User: The target is a carrier domain-containing protein from Streptomyces, possibly just one domain of it: MEDTAATASAPAERVRKVLFSVLGTSVDASRVGPDTDLWDAGMDSLLSVSLLVALEDEFDVEFPDELLTRETFSSVDRITAAVGTLVER

The starting design is this 71-residue minibinder: SMVRKIEALFAEHPENQRVYEENRAKIEAIEDVDIKIRFLIYLYYRAEIKRLGIGREGRMALFRKIMARLQ

The two are predicted to dock like this:
């Protein structure tokens, strides 16, 4: 359990916070783990663009077209990885 | 349809319509309608930032205005 805390980065927790601020009560947070498919969990096109813009604001990044895929926004893990590559630029 | 509604937004200003045309191949290549809608809204948002010269602090207000027009 301490290993999870040591490997859980601030980016993933920040991503979760942004995600649930965008989704509000539309999705039960207890049902969303790091690899839960967000499209299956109730994300739709309008929520996903709201999430995209909110992530850009939170992390001060701009998503390139290559990352604007269904896969990138399919889970907290995928989003966190994508954001990680953009912050390092 | 949402796609047609967003396309009409682009057409309101020549600068935005040019951005749409520059990206037409990418737009038409997107088969998943949810992903296409997200791309179109995001593209329009970026086009409006550029057209209006919106600074970072005004971007969320702009985005909310765009979303209100779509709902």
């Amino acid at each position: 359990m301490e290993d999870t805390a040591a490997t859980a980065s601030a980016p993933a927790e920040r991503v979760r916070k942004v995600l649930f601020s965008v989704l509000g009560t539309s999705v039960d947070a207890s049902r969303v783990g790091p690899d839960t498919d967000l499209w299956d969990a109730g994300m739709d096109s309008l929520l996903s663009v709201s999430l995209l813009v909110a992530l850009e604001d939170e992390f001060d990044v701009e998503f390139p077209d290559e990352l604007l895929t269904r896969e990138t926004f399919s889970s907290v893990d995928r989003i966190t990885a994508a954001v990680g590559t953009l912050v390092e630029r | 349809s949402m796609v047609r509604k967003i396309e009409a937004l682009f057409a309101e200003h020549p600068e935005n319509q040019r951005v749409y045309e520059e990206n037409r191949a990418k737009i038409e290549a997107i088969e998943d309608v949810d992903i296409k809608i997200r791309f179109l809204i995001y593209l329009y948002y970026r086009a409006e930032i550029k057209r209006l010269g919106i600074g970072r602090e005004g971007r969320m207000a702009l985005f909310r205005k765009i979303m209100a027009r779509l709902q």

Where do they meet?

Reply: The binder lays its third and fourth helices against a largely nonpolar patch formed by target Leu46, Val49, Leu52, Val53 and Phe73. Around it lie the target's Trp39, several serines, Arg70 and an acidic rim of Glu56, Asp57, Asp60, Glu62 and Asp65. Every structure and binding effect here is computed rather than measured, and may be mistaken.

User: In the first round, are D34F, I37M and I41V together predicted to improve binding?

Reply: No, predicted binding is far worse, so the starting design remains the running best. All three sit on the binder's third helix. Phe34 and Val41 keep the old contacts with target Ser45 and Val49, but Met37 only grazes Ser45, where Ile37 packed. Binder Arg38 also loses its hold on target Ser48, Leu68 and Phe73. The helix may be seated less well, though no single swap can be blamed.

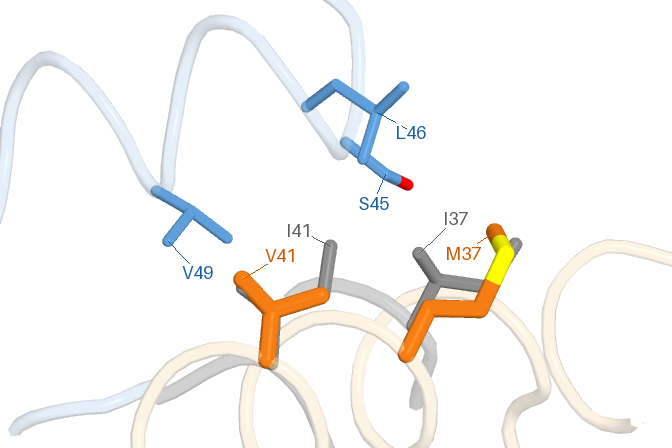
I41V and I37M near target Ser45, Leu46 and Val49, with old side chains gray, new ones orange and target residues blue. Each close-up shows one of several predicted models, with close polar atoms joined by dashes; some don't hold up in repeat predictions, and the text doesn't count them.

User: Which way does D34N alone shift predicted affinity?

Reply: Downward; affinity likely drops, and the swap is discarded. Asparagine is nearly the same shape as aspartate, without the charge, and it rests against target Ser45 just as binder Asp34 does. The contacts don't explain the loss.

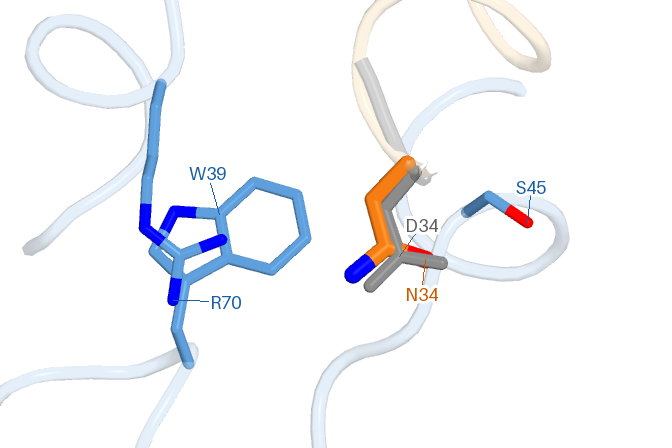
D34N beside target Trp39, Ser45 and Arg70.

User: Up, down or flat: binding after I35M, F39V and R46A?

Reply: Down, steeply, in the prediction. Binder Ile35 packs against target Trp39 and Arg70, whereas Met35 only brushes Arg70. Val39 loses the faint touch of Phe39 on target Asp65, and Ala46 cannot make the salt bridge of Arg46 to target Glu62. With three contacts fading at once, their shares of the loss are unknown. None of the swaps is kept.

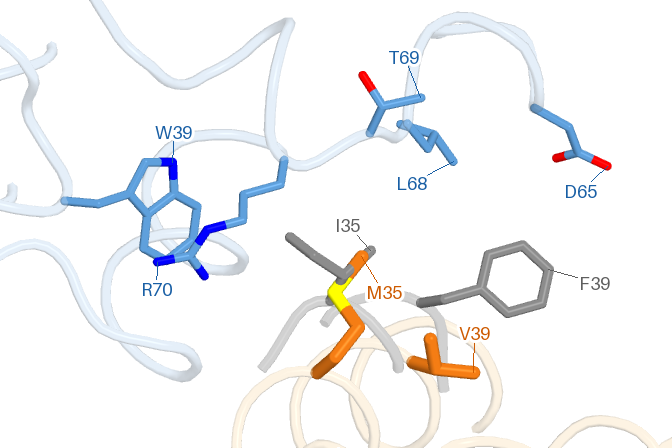
I35M and F39V near target Trp39, Asp65 and Arg70.

User: Does R46K weaken the modelled interaction?

Reply: No, it is predicted to tighten, and this becomes the running best. On the binder's third helix, Arg46 packs against target Glu62 and forms a salt bridge with it. Lys46 keeps the positive charge but hardly reaches Glu62. The contacts offer no reason for the gain, though they suggest that this bridge is dispensable here.

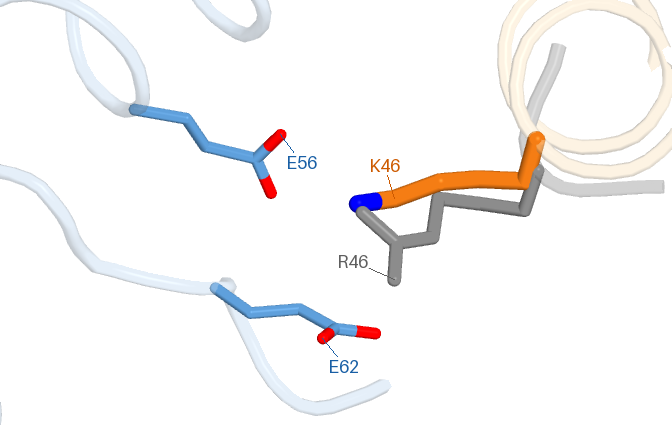
R46K with target Glu56 and Glu62.

User: With Y42H, K46R and R56K, does the binder become less sticky toward the target?

Reply: No, it is predicted to become stickier. Binder His42 keeps the tyrosine's packing on target Leu52 and Glu56 and its hydrogen bond to Glu56, giving up Leu68. Arg46 returns and restores the Glu62 bridge. On the fourth helix, Lys56 forms a salt bridge with target Asp60 and a hydrogen bond to the Asp57 backbone, where Arg56 in the previous design only skims Asp60. This round cannot divide the credit. The new running best is the starting design plus Y42H and R56K.

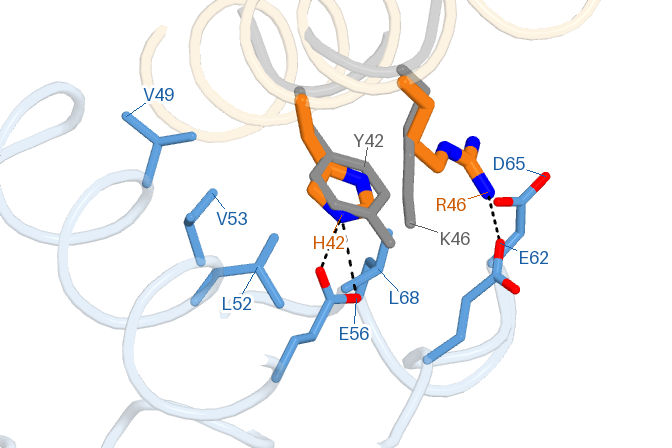
Y42H and K46R with target Leu52, Glu56, Glu62 and Leu68.

User: Is binding preserved if H42Y puts the tyrosine back?

Reply: No, predicted binding is greatly reduced, so His42 stays. Binder Tyr42 makes the same contacts with target Leu52 and Glu56, hydrogen bond included, and adds Leu68. Since this swap comes alone, it shows that the histidine matters. Its smaller ring may fit better where the nonpolar patch meets the acidic rim, although the contacts themselves reveal no penalty.

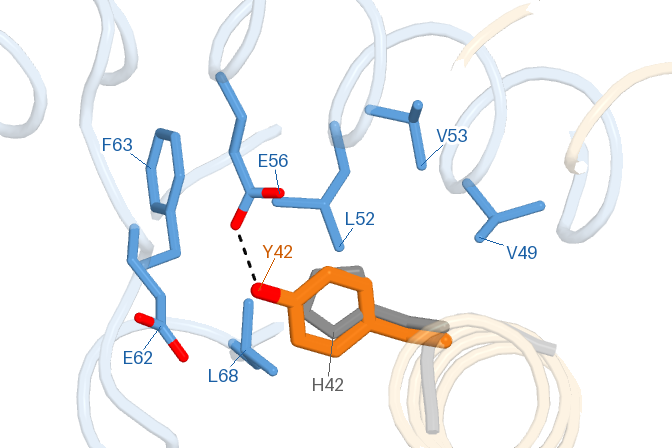
H42Y among target Leu52, Glu56 and Leu68.

User: Does F63L improve binding?

Reply: No, it makes predicted binding much worse and is dropped. From the fourth helix, binder Phe63 spans target Val49, Ser50 and Val53. Leu63 no longer reaches Val49, and binder Met60 comes away from Val53 as well. Leucine is also hydrophobic, but it probably covers this surface less fully than a broad, flat ring.

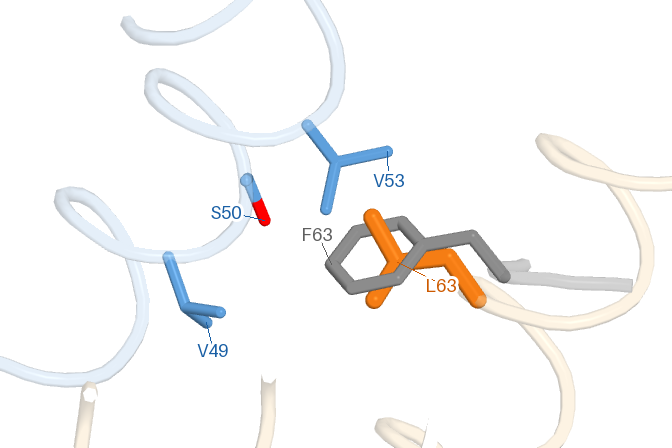
F63L against target Val49, Ser50 and Val53.

User: In which direction does F63Y move affinity?

Reply: Downward; affinity likely falls a long way, and Phe63 stays. Binder Tyr63 retains all the ring's packing partners and adds hydrogen bonds to the side chain and backbone of target Ser50. However, binder Met67 loses target Val49. Accommodating the hydroxyl may disturb the nearby packing by more than the new bonds repay. The position seems to need both the right size and a nonpolar surface.

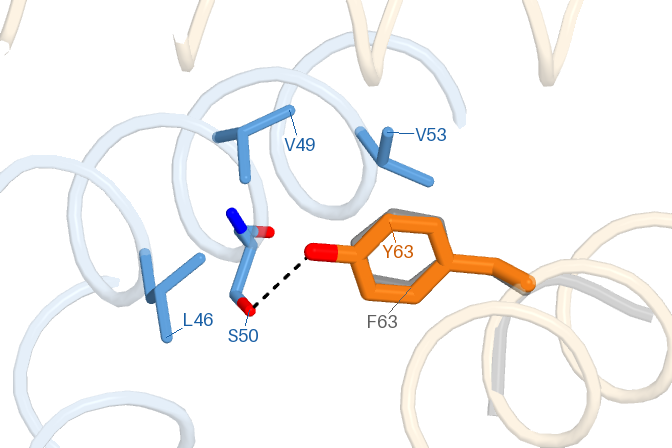
F63Y with target Leu46, Val49, Ser50 and Val53.

User: After K56R, is binding up, down or flat?

Reply: Flat, by the prediction, so the running best keeps Lys56. Binder Arg56 makes the same salt bridge to target Asp60 and hydrogen bond to the Asp57 backbone, with some added packing on Asp60. Either long, positive side chain appears to suit this acidic edge, which suggests that R56K contributes little to the earlier gain.

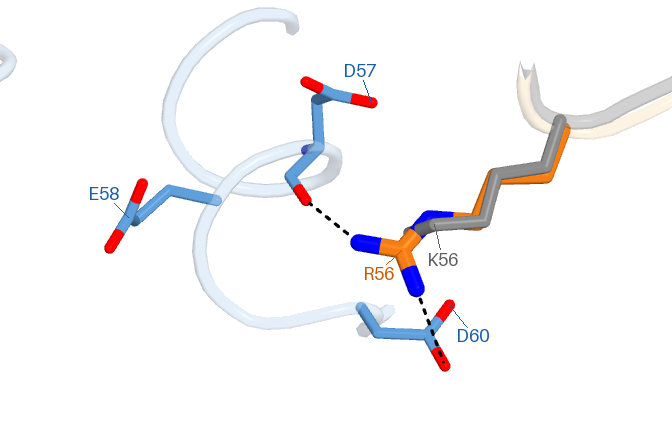
K56R near target Asp57, Glu58 and Asp60.

User: Does H42I weaken the interaction?

Reply: Yes, the modelled interaction weakens, and the swap is not kept. Binder Ile42 packs on target Val49, Leu52 and Leu68 but cannot hydrogen-bond to Glu56 as His42 does. Elsewhere, the salt bridge from binder Asp32 to target Arg70 disappears, as does the packing of binder Ile35 on target Trp39. Taken with the tyrosine result, this suggests that position 42 prefers a side chain both compact and able to bond with Glu56.

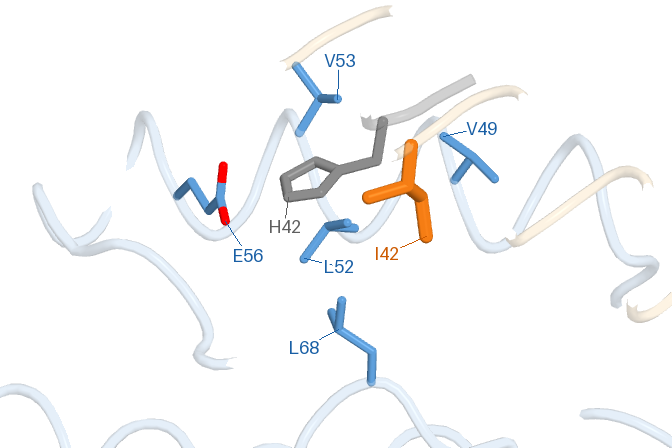
H42I among target Val49, Leu52, Glu56 and Leu68.

User: Is the binder less sticky with M67S?

Reply: Yes, it is expected to be far less sticky, so Met67 stays. Near the end of the binder's fourth helix, that methionine covers target Leu46 and Val49, while Ser67 scarcely touches Leu46. Binder Met2 loses Leu46 too, and contacts shift around target Ser45. A short polar side chain probably leaves this hydrophobic corner poorly covered.

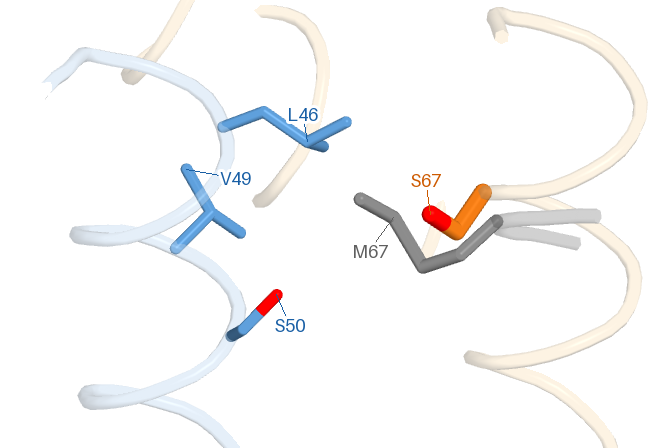
M67S beside target Leu46, Val49 and Ser50.

User: Does the D34S variant preserve binding?

Reply: Yes, predicted binding is essentially preserved, and the running best is unchanged. Binder Ser34 sits against target Ser45 as the aspartate does. A negative charge therefore seems unnecessary here, and its removal is an unconvincing explanation for the D34N result, though that round starts from a different design.

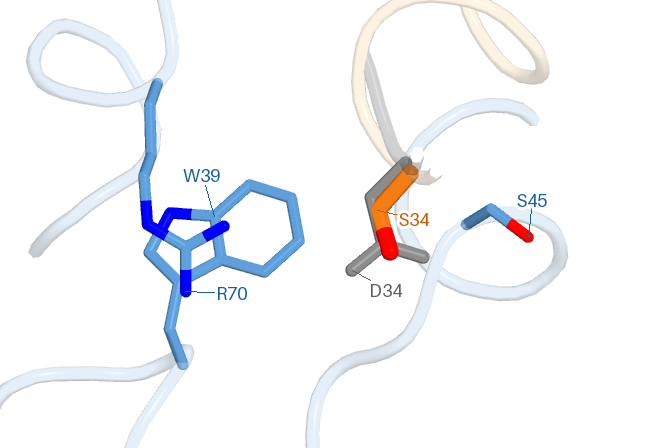
D34S with target Trp39, Ser45 and Arg70.

User: Do Y45K, K56R and F63M together improve binding?

Reply: No, predicted binding is far worse, and the set is discarded. No reliable bound arrangement emerges, so the new contacts cannot be described. In the running best, binder Tyr45 and Phe63 both press on target Val53, and Lys56 pairs with target Asp60. As K56R is neutral by itself, losing one or both aromatic rings is the likelier cause.

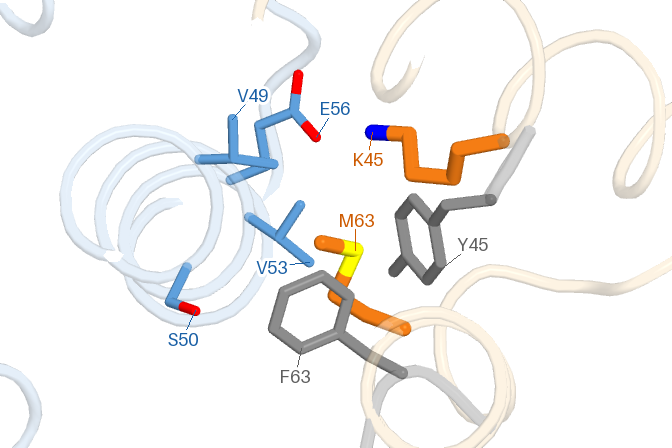
F63M and Y45K with target Val49, Ser50, Val53 and Glu56.

User: Which way does Y45F shift affinity?

Reply: Neither way; affinity is likely about unchanged, and Tyr45 is retained. Binder Phe45 lies on target Val53 just as the tyrosine does. The ring appears to supply the contact, with little help from the hydroxyl.

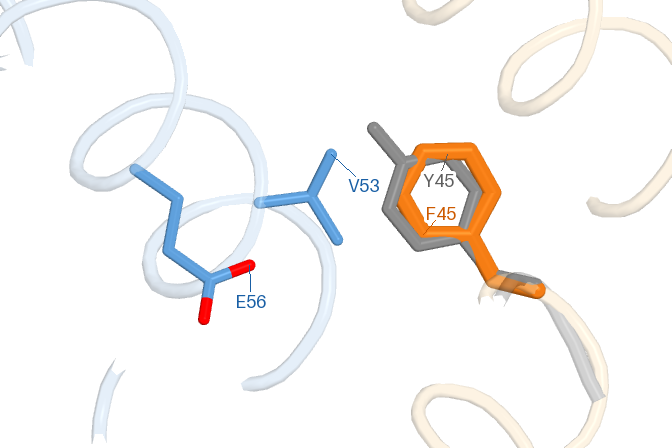
Y45F near target Val53 and Glu56.

User: Up, down or flat for F39L?

Reply: Down, in the prediction, so Phe39 stays. This binder residue only grazes target Asp65 and Leu68, and Leu39 makes no consistent contact, although binder Lys26 gains packing on Asp65. Such small changes explain the drop poorly. The ring might help position its neighbors within the binder.

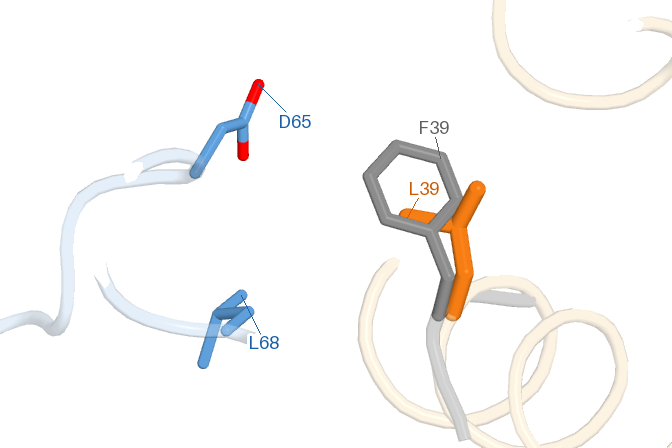
F39L near target Asp65 and Leu68.

User: Does R38M weaken the interaction?

Reply: No, the predicted interaction tightens, making this the running best. Binder Arg38 lies among target Ser48, Val49, Leu52 and Phe73 and hydrogen-bonds to the backbone of Leu68 and Thr69. Met38 gives up those bonds but keeps all that packing. New contacts also join binder Asp34 to target Trp39, binder Ile35 to target Thr69, and binder Phe39 to target Asp65. Methionine plausibly fills this mostly nonpolar hollow without the cost of burying a charge.

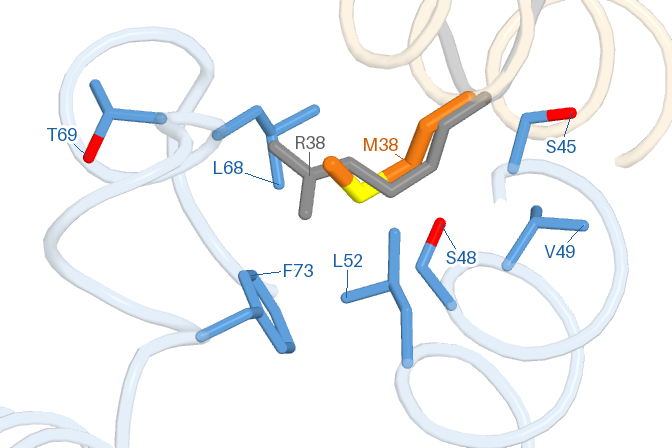
R38M among target Ser48, Val49, Leu52, Leu68, Thr69 and Phe73.

User: With D32W, I41Y and M60R, does the binder become less sticky?

Reply: Yes, much less sticky according to the prediction, and none is carried forward. In the binder's loop, Trp32 packs on target Arg70 in place of the Asp32 salt bridge. Arg60 loses the hold of Met60 on target Val53 and Asp57. Tyr41 keeps the isoleucine's contact with target Val49 and reaches Val53, but binder Met38, Phe63 and Met67 all lose Val49. The bulky ring may crowd them out, though its effect is not isolated.

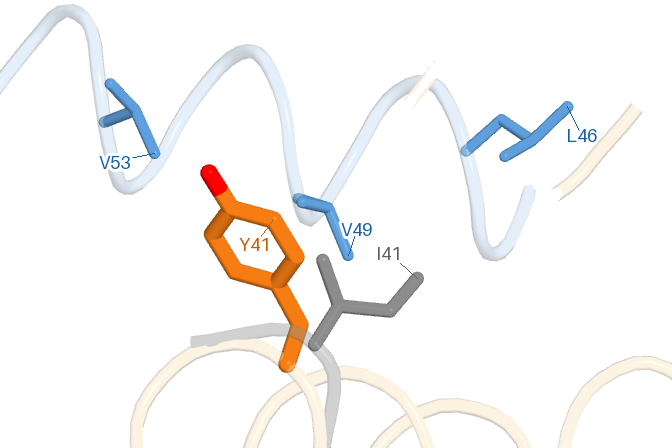
I41Y against target Leu46, Val49 and Val53.

User: Is binding preserved with D34V?

Reply: Yes, it is essentially preserved in the prediction, and Asp34 is retained. In the running best, this binder aspartate now packs on target Trp39 and Ser45 and forms a salt bridge with Arg70. Val34 packs against all three, and binder Asp32 gains packing on Arg70. The extra packing may offset the missing bridge, or the bridge may be worth little.

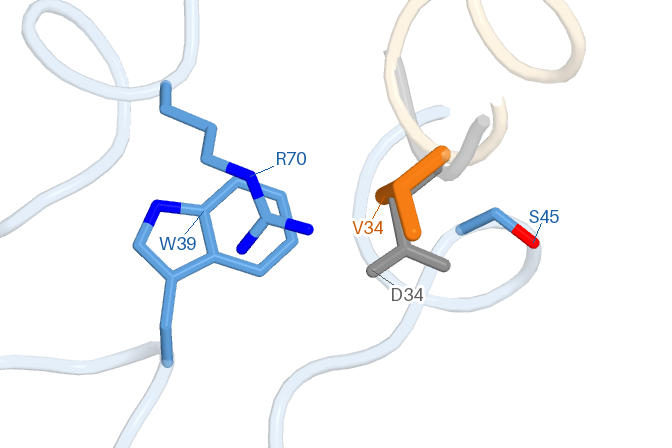
D34V with target Trp39, Ser45 and Arg70.

User: Do M2K, I37D and F39L together improve binding?

Reply: No, the predicted effect is roughly neutral, so the running best stands. On the binder's first helix, Lys2 touches target Leu46 as Met2 does. Asp37 keeps the isoleucine's contact with target Ser45 and adds a hydrogen bond to it, while Leu39 packs on target Asp65 like Phe39. F39L alone is unfavorable before R38M, so either the other swaps compensate or the changed surroundings tolerate it.

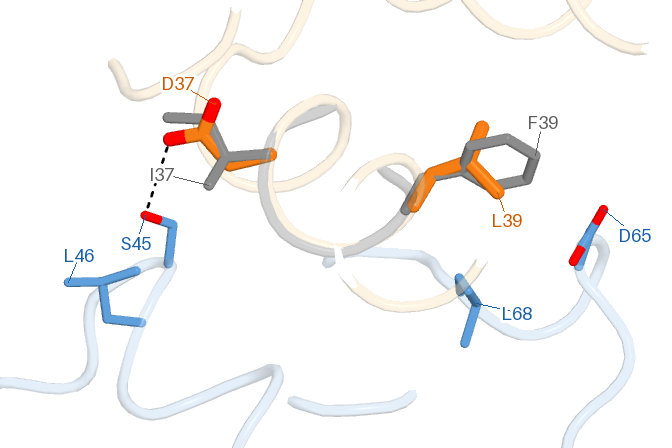
F39L and I37D with target Ser45, Leu46, Asp65 and Leu68.

User: Which design comes out best overall?

Reply: The one carrying R38M, Y42H and R56K. It is predicted to bind far better than the starting design, and its interface is modelled with confidence.

Its sequence is: SMVRKIEALFAEHPENQRVYEENRAKIEAIEDVDIKIMFLIHLYYRAEIKRLGIGKEGRMALFRKIMARLQ

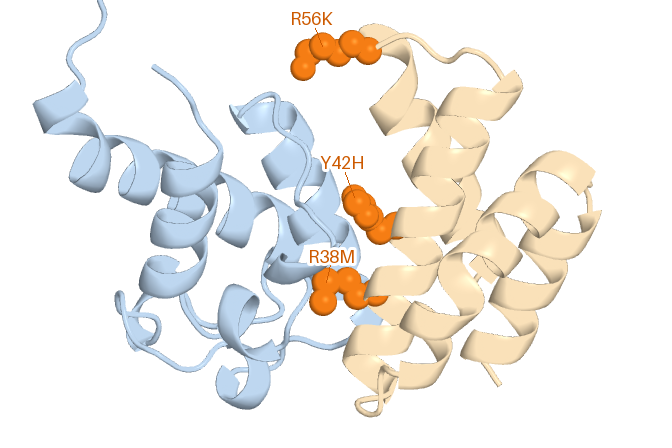
The whole final complex, with the target pale blue, the binder pale orange and side chains that differ from the start as orange spheres.

User: What does this target want from a binder?

Reply: The predictions favor close, nonpolar coverage of target Leu46, Val49, Leu52, Val53 and Phe73. On the binder, that means methionine over arginine at 38, phenylalanine at 63 and a long hydrophobic side chain such as methionine at 67. Either tyrosine or phenylalanine serves at 45. Ile35, Ile41 and Met60 complete the packing, though they are only changed alongside other residues. Where the patch meets target Glu56, the predictions favor a compact hydrogen-bonding residue at binder position 42, with histidine ahead of tyrosine and isoleucine.

The rim looks more forgiving. Binder position 56 takes lysine or arginine opposite target Asp60, and position 46 can do without its bridge to target Glu62. Binder position 34 accepts aspartate, serine or valine, although asparagine fares worse in the starting design. Phenylalanine is the safer choice at 39.

The predictions discourage shrinking binder residues 63 or 67, adding a hydroxyl at 63, and combinations that pull the binder's side chains off target Val49. They also caution against choosing a swap just for its hydrogen bonds: Tyr63 adds them and loses predicted affinity, while Met38 gives them up and gains it.